The starting design is a 65-residue minibinder that lays two helices against a largely helical patch of ribulose-phosphate 3-epimerase from the Terrabacteria group. Every structure and every effect on binding described here is computed, not measured.

Target: MRTPIIAPSLSAADFSILATEIKRVSDAGATYLHFDVMDGHFVDNISFGLPVLQSLATKHHLINDVHIMIDDPRRYAARFVQAGAHIVTFHYEACANERDIKSVIASIVGTGGLPGMSIRPRTSVEVLLPFLKELHLVLIMSVEPGFGGQSFNEEAFERIKYLRKFIDDNGYKTLIEVDGGINATTGPLAVAAGADILVAGTYLFGHDDLDARFKALVAQK

Starting design: MTEAEFQAETREDLEGFGRYLIEEAPELSPAELRAELDQAADMFRELDDDADEVLAEIYRRIDAR

In silico complex, binder last:
């Protein structure tokens, strides 16, 4: 079993001291930094966007792992790469059809970014299959997007296993990322199911024992 | 958006990808650059009727490095 990549979610950090929060998770061993962008239309919440990413993007050495929960990703995806995103993950449900999806992927790679695609918990994992070859990663939401603090939906394990088998059987290099309810119990289980990247928010931020918590996420079981 | 506008935007994206691979990709060998282009090439062919001409030029420039 491989050591997972840990992507701390800034949505759970203290925004008044972001540089300090980023340094803490970087020192603990994080190599990704997860940005949840919400527009109030695709999800019923508004977070942050291009100016925040641009201000932070060069202030650390982590991979800028940007998740855009927005309507009309074609309009914005390349702008996020230009603002400093390394990975731009958009939602299947924000696109009208397969051609639309491919045009978003094209816009991301056209600026040197790495394309990812996510699905909501109720969207069939099979919708991802036609795009896996062109995607750097797929993001499985184990909770509904837009709100933190939700409990991990165990159906996500079956979806991860299904994707892991399909990716491996086809020789694809696509990574599997998982977000929502990640902790010392669900993290190792998601890795055992086949996840490569764990997004964790409140489990990591706001605690004096960060090093122990981080170690528990990367522990092989 | 018209079909012509869609294909023109796709072509700009493909040309941008080529510039990235050739000028900005950090430490990739020519073989690795070809592999990156190969992963996206069929998608660009589906989106832009004239993609083959642009792809051929990008492959040629990769091989010249």
């Amino acid at each position: 079993m491989r050591t997972p990549i840990i992507a701390p979610s800034l949505s759970a950090a203290d925004f008044s001291i972001l540089a300090t929060e980023i340094k803490r998770v970087s020192d603990a061993g994080a190599t990704y930094l997860h940005f949840d962008v919400m527009d109030g239309h695709f999800v019923d919440n508004i977070s942050f966007g291009l100016p925040v990413l641009q201000s932070l993007a060069t202030k650390h050495h982590l991979i800028n792992d940007v998740h855009i929960m927005i309507d009309d990703p074609r309009r914005y995806a390349a702008r996020f790469v230009q603002a400093g995103a390394h990975i731009v993950t958009f939602h299947y449900e924000a696109c009208a059809n397969e051609r639309d999806i491919k045009s978003v992927i094209a816009s991301i790679v056209g600026t040197g970014g790495l394309p990812g695609m996510s699905i909501r918990p109720r969207t069939s994992v099979e919708v991802l299959l036609p795009f896996l070859k062109e995607l750097h990663l797929v993001l499985i939401m184990s909770v509904e997007p837009g709100f933190g603090g939700q409990s991990f939906n165990e159906e996500a394990f079956e979806r991860i296993k299904y994707l892991r088998k399909f990716i491996d059987d086809n020789g694809y290099k696509t990574l599997i990322e998982v977000d929502g309810g990640i902790n010392a119990t669900t993290g190792p289980l998601a890795v055992a199911a086949g996840a490569d990247i764990l997004v964790a928010g409140t489990y990591l931020f706001g605690h004096d024992d960060l090093d122990a918590r981080f170690k528990a996420l990367v522990a092989q079981k | 958006m018209t079909e012509a506008e869609f294909q023109a935007e796709t072509r700009e994206d493909l040309e941008g990808f080529g510039r990235y691979l050739i000028e900005e990709a950090p430490e990739l060998s020519p073989a690795e650059l070809r592999a990156e282009l190969d992963q996206a090439a069929d998608m660009f062919r589906e989106l832009d009727d004239d993609a083959d001409e642009v792809l051929a030029e990008i492959y040629r420039r990769i091989d010249a490095r």

On the binder's first helix, E3 forms a salt bridge with target R99, while E9 and D13 pair with target R74. Binder F6 rests on target R99 and S103, D13 on A106 and S107, F17 on V109, and Y20 on G112. The backbone of F17 also hydrogen-bonds to that of target G110.

On the second helix, binder M43 lies against target K102, I105, A106 and E134, with F44 covering A106 and V109 and L47 touching K102. Binder D42 and E46 pair with target K133 and K102 respectively, and Q39 hydrogen-bonds to the K133 backbone. Each variant is built on and compared with the template, the best design so far.

## Variant 1: F6H

Following F6H, the complex with the target is predicted to be less stable. Phenylalanine on the first helix packs against target R99 and S103, whereas histidine keeps only R99. The more polar ring is probably a poorer partner for the hydrocarbon stem of the arginine. The template keeps F6.

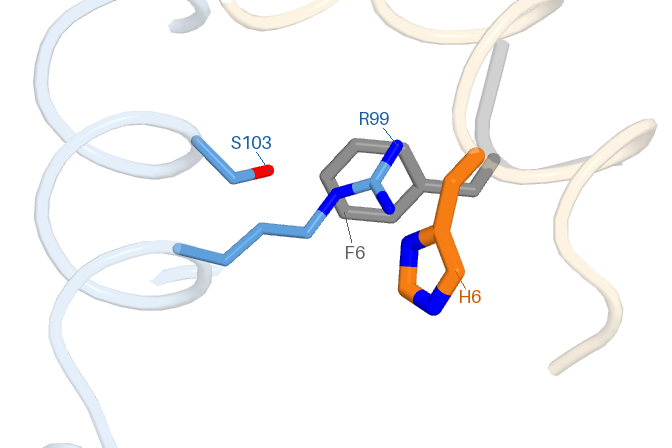
F6H beside target R99 and S103, with the old side chain in gray, the new one in orange and target residues in blue. Here and below, any dashes link polar atoms that lie close in one sampled model; only those that persist from model to model count as bonds in the text.

## Variant 2: I22V and M43L

Here I22V and M43L are examined together, and modelled binding is essentially unaffected. Position 22 has no steady target contact with either side chain. On the second helix, leucine preserves methionine's packing on target K102, I105 and A106 but no longer reaches E134, while binder E46 gains packing on K102. A branched hydrocarbon seems able to cover the same nonpolar surface. Neither replacement is retained.

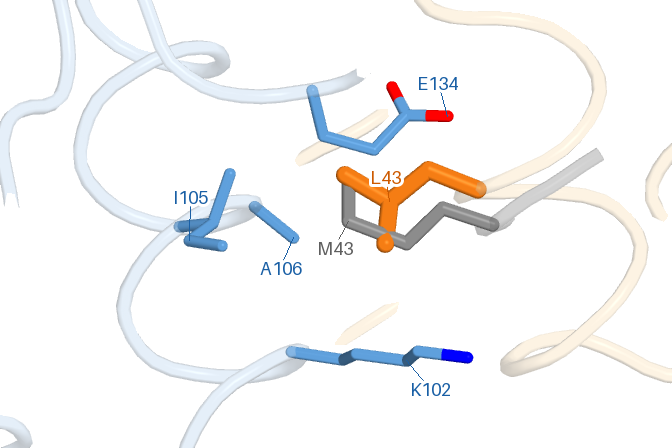
M43L with target K102, I105, A106 and E134.

## Variant 3: E3T and Y20W

In the variant combining E3T and Y20W, predicted recognition of the target is far poorer, and no reliable bound arrangement emerges. Threonine cannot reproduce the salt bridge from E3 to target R99, and tryptophan may be too bulky where Y20 lies on target G112. Either or both could be responsible, and the template is unchanged.

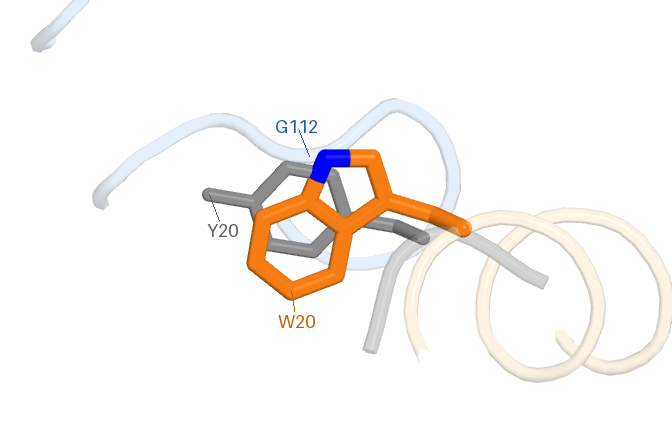
Y20W next to target G112.

## Variant 4: E27Q

Set against the template, E27Q is computed to bind about equally well. This binder loop position makes no lasting target contact as glutamate or glutamine, so removing its charge plausibly matters little. E27 stays.

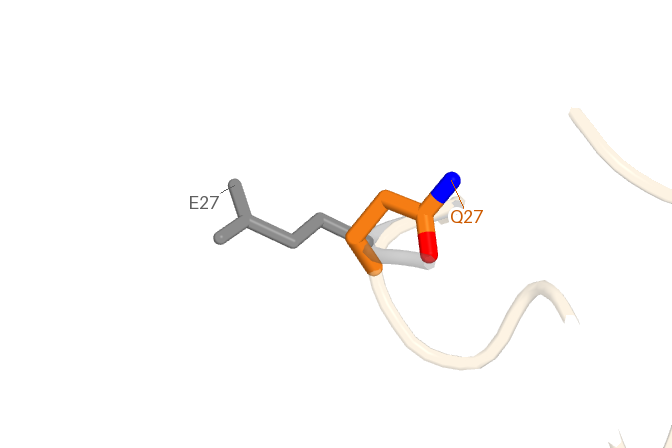
E27Q, with no target residue near enough to be drawn.

## Variant 5: L47D

If we introduce L47D, we see much looser predicted binding, with no dependable placement of the binder. L47, on the second helix, packs against target K102. An aspartate might seem a natural partner for lysine, but binder E46 already supplies that charge. The likely role of L47 is to cover the lysine's hydrocarbon stem, which a short, strongly hydrated carboxylate does poorly. The leucine is kept.

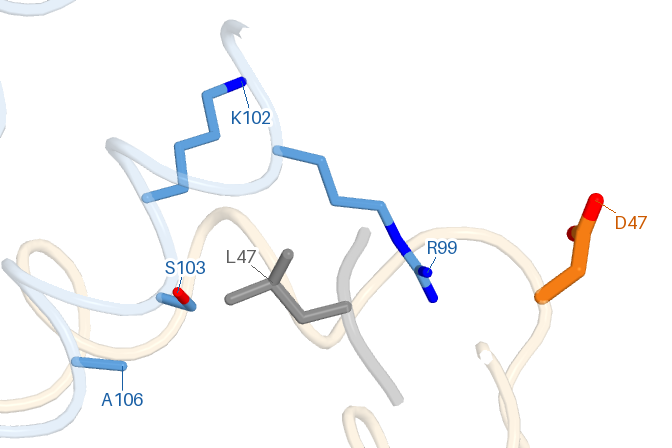
L47D, laid onto the earlier design's pose, with target R99, K102, S103 and A106.

## Variant 6: A40Y and D48L

For the variant carrying A40Y and D48L, the predicted strength of binding grows. Alanine on the second helix has no steady target contact, but tyrosine reaches target I105, V109 and E134 and hydrogen-bonds to the E134 backbone. Binder F44 meanwhile loses its contact with V109.

Loop position 48 makes no steady contact before or after. The tyrosine offers the more visible explanation, adding both nonpolar packing and a polar anchor, but an indirect contribution from L48 cannot be excluded. Both replacements enter the template.

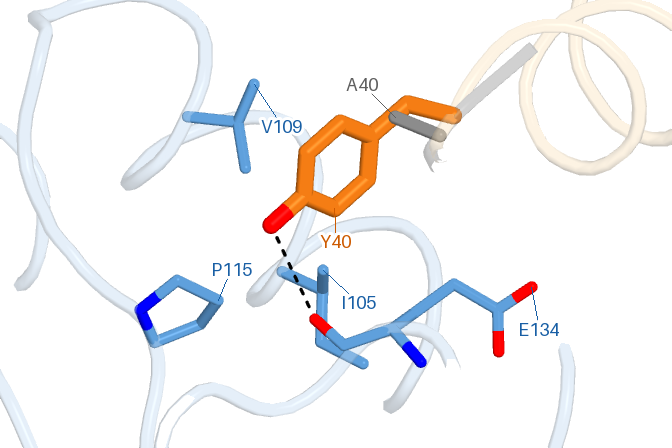
A40Y with target I105, V109, P115 and E134.

## Variant 7: F6M

Following F6M, the modelled complex is about as stable as the template's. Methionine keeps the contact with target R99 and gives up S103, while binder Y40 picks up target P115. Histidine also gave up S103 and fared worse, which suggests that nonpolar character matters more here than that contact or an aromatic ring. The template retains F6.

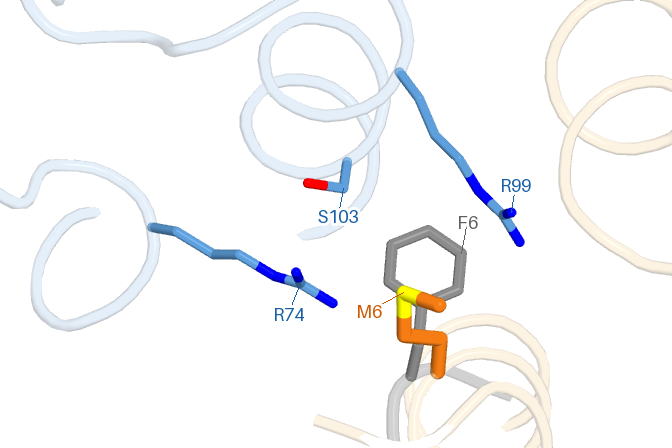
F6M with target R74, R99 and S103.

## Variant 8: Y40R

Here Y40R is examined, and it leaves predicted binding about the same. Arginine preserves tyrosine's packing on target V109 and its hydrogen bond to the E134 backbone. It trades packing on I105 and E134 for contact with P115 and a salt bridge to E134. Both residues combine a long reach with a polar tip, which may be what this site rewards. Y40 remains.

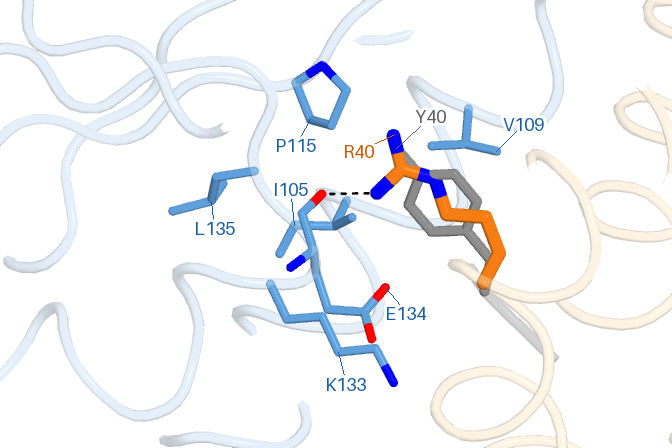
Y40R among target I105, V109, P115, K133, E134 and L135.

## Variant 9: D13P and F17W

With D13P and F17W, computed recognition is far poorer, and the binder has no convincing pose. In the template, D13 pairs with target R74 and packs on A106 and S107, while F17 contacts V109 and G110. Proline lacks the amide hydrogen needed in mid-helix and may distort the first helix, and tryptophan may crowd V109. Their effects cannot be separated, and neither is adopted.

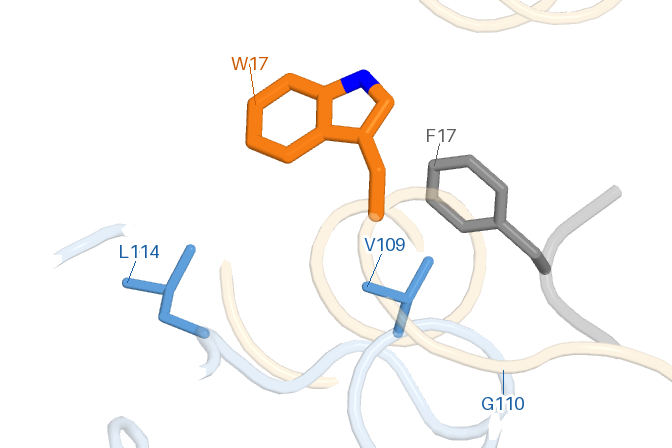
F17W, superposed on the earlier design's pose, with target V109, G110 and L114.

## Variant 10: E3F and F17M

Relative to the template, the pair E3F and F17M is predicted to bind far worse, again without a trustworthy pose. Phenylalanine removes the charge with which E3 meets target R99, and methionine puts a flexible chain in place of the ring on target V109. Both variants that replace E3 fare badly, hinting that its salt bridge matters, but each carries a second replacement. The template stands.

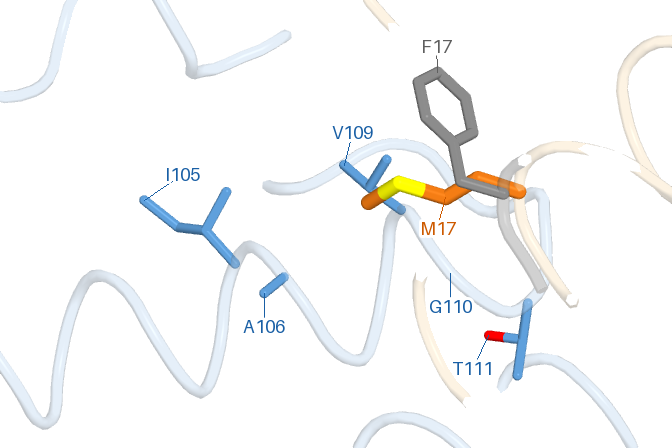
F17M, placed in the earlier design's pose, with target I105, A106, V109, G110 and T111.

## Variant 11: D13I

If we introduce D13I, predicted binding holds steady. Isoleucine gives up the salt bridge to target R74 but still packs on A106 and S107. Binder F6 gains contact with R74, and Y40 loses target I105. The charge at position 13 thus appears dispensable, perhaps because binder E9 also pairs with R74. D13 is kept.

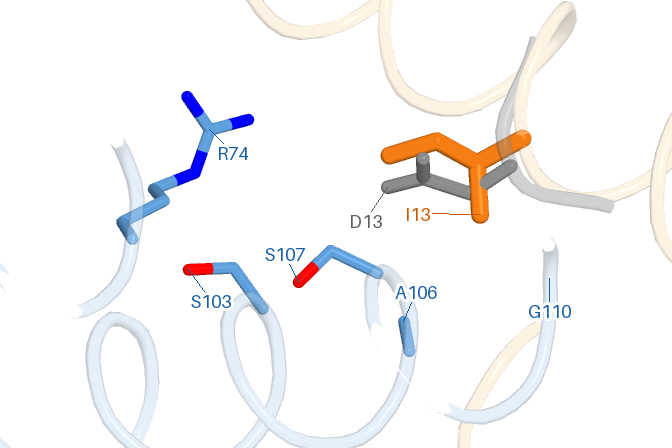
D13I with target R74, S103, A106, S107 and G110.

## Variant 12: Y20R and D50E

For the variant with Y20R and D50E, the computed strength of binding shrinks sharply, and no bound arrangement is well supported. D50 lies in a binder loop without steady target contact, and glutamate preserves its charge. Suspicion therefore falls on arginine, which replaces the flat ring on target G112 with a flexible, charged chain, although the pairing leaves this unproven. Neither is carried forward.

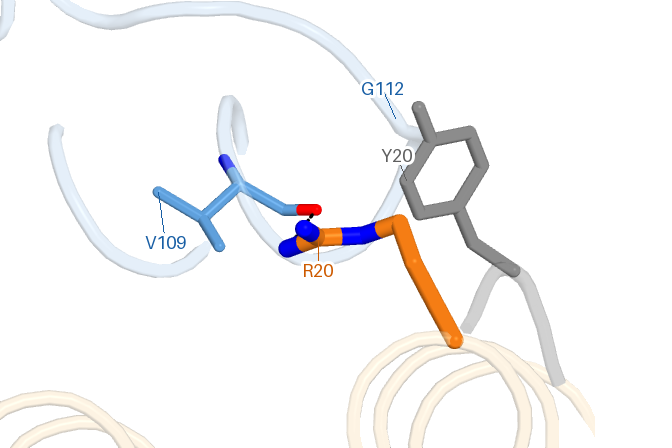
Y20R near target V109 and G112.

## Variant 13: D13L

Following D13L, the complex is predicted to be about equally stable. Leucine loses the salt bridge to target R74 and packs on A106, S107 and now G110. Binder Y40 gains target P115 and F44 regains V109, while F17 loses its backbone hydrogen bond to G110. As with isoleucine, packing seems to make up for the lost charge without surpassing it. The template keeps D13.

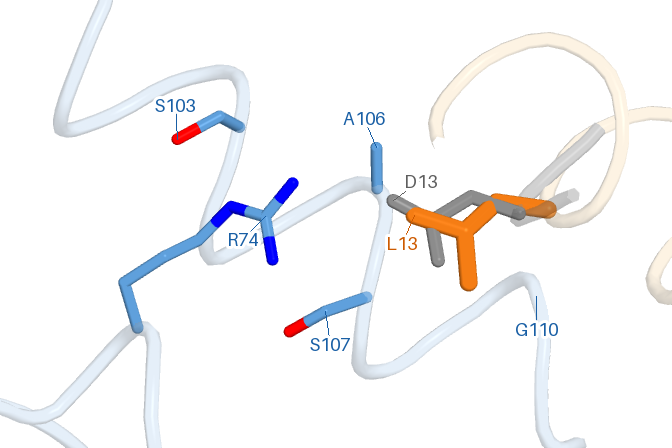
D13L with target R74, S103, A106, S107 and G110.

## Variant 14: Y20F

Here Y20F is examined, and predicted binding is enhanced by it. The ring still lies on target G112, now without its hydroxyl. Binder F44 recovers contact with target V109, and the backbone hydrogen bond between F17 and target G110 disappears.

Glycine has no side chain, so it exposes flat backbone that may suit a plain ring. The shifted contacts suggest a small resettling of the binder, but D13L produces both shifts with no gain, so they do not explain the result alone. F20 joins the template.

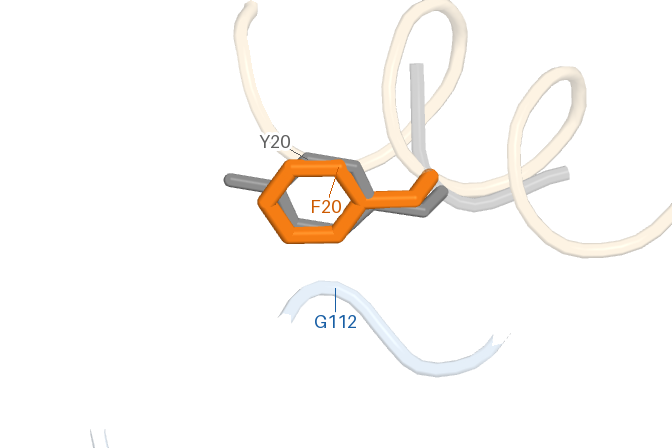
Y20F against target G112.

## Variant 15: F17L

In the F17L variant, modelled recognition of the target is intact, about level with the template. Leucine packs on target V109 just as phenylalanine does, so a hydrophobic side chain apparently suffices without being aromatic. F17 is retained.

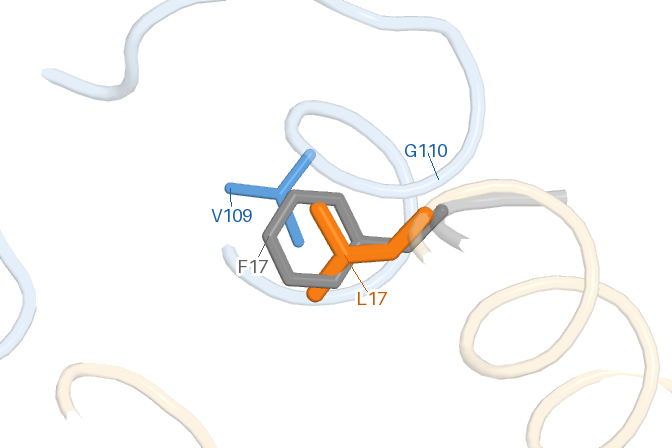
F17L with target V109 and G110.

## Variant 16: G16S

Compared with the template, G16S is computed to bind far worse. G16, on the first helix, only grazes target G110. Serine has no steady target contact, and binder F44 loses V109. These small changes hardly account for so large an effect, though glycine may permit a close approach that even a small side chain obstructs. G16 stays.

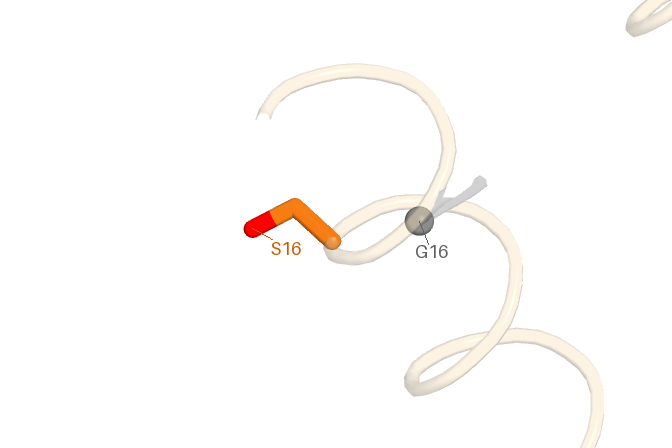
G16S, with the old binder laid onto the new pose and no target residue close enough to be drawn.

## What the target asks of a binder

The best design carries Y20F, A40Y and D48L. It is predicted to bind far better than the starting design, with a confidently modelled interface.

Final design: MTEAEFQAETREDLEGFGRFLIEEAPELSPAELRAELDQYADMFRELLDDADEVLAEIYRRIDAR

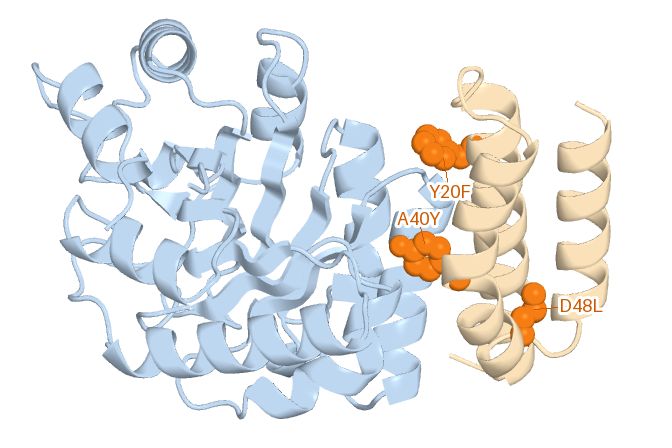
The final complex, with the target in pale blue, the binder in pale orange and side chains that differ from the start as orange spheres.

The predictions favor nonpolar cover over target I105, A106, V109 and the stem of K102, supplied by binder positions 17, 43, 44 and 47. Leucine can serve at 17 and 43. Position 6 suits phenylalanine or methionine against target R99, and position 20 does best with phenylalanine on G112. Position 40 suits a long side chain, tyrosine or arginine, that reaches V109 and hydrogen-bonds to the E134 backbone.

Around this core, binder E3, E9 and E46 keep their salt bridges to target R99, R74 and K102, though none is tested alone. The starting bridges from D13 and D42 are absent from the final model, and position 13 accepts aspartate, isoleucine or leucine.

The predictions argue most directly against histidine at 6, aspartate at 47 and serine in place of G16. With less certainty, because these come only in pairs, they also discourage replacing E3, proline at 13, tryptophan or methionine at 17, and tryptophan or arginine at 20.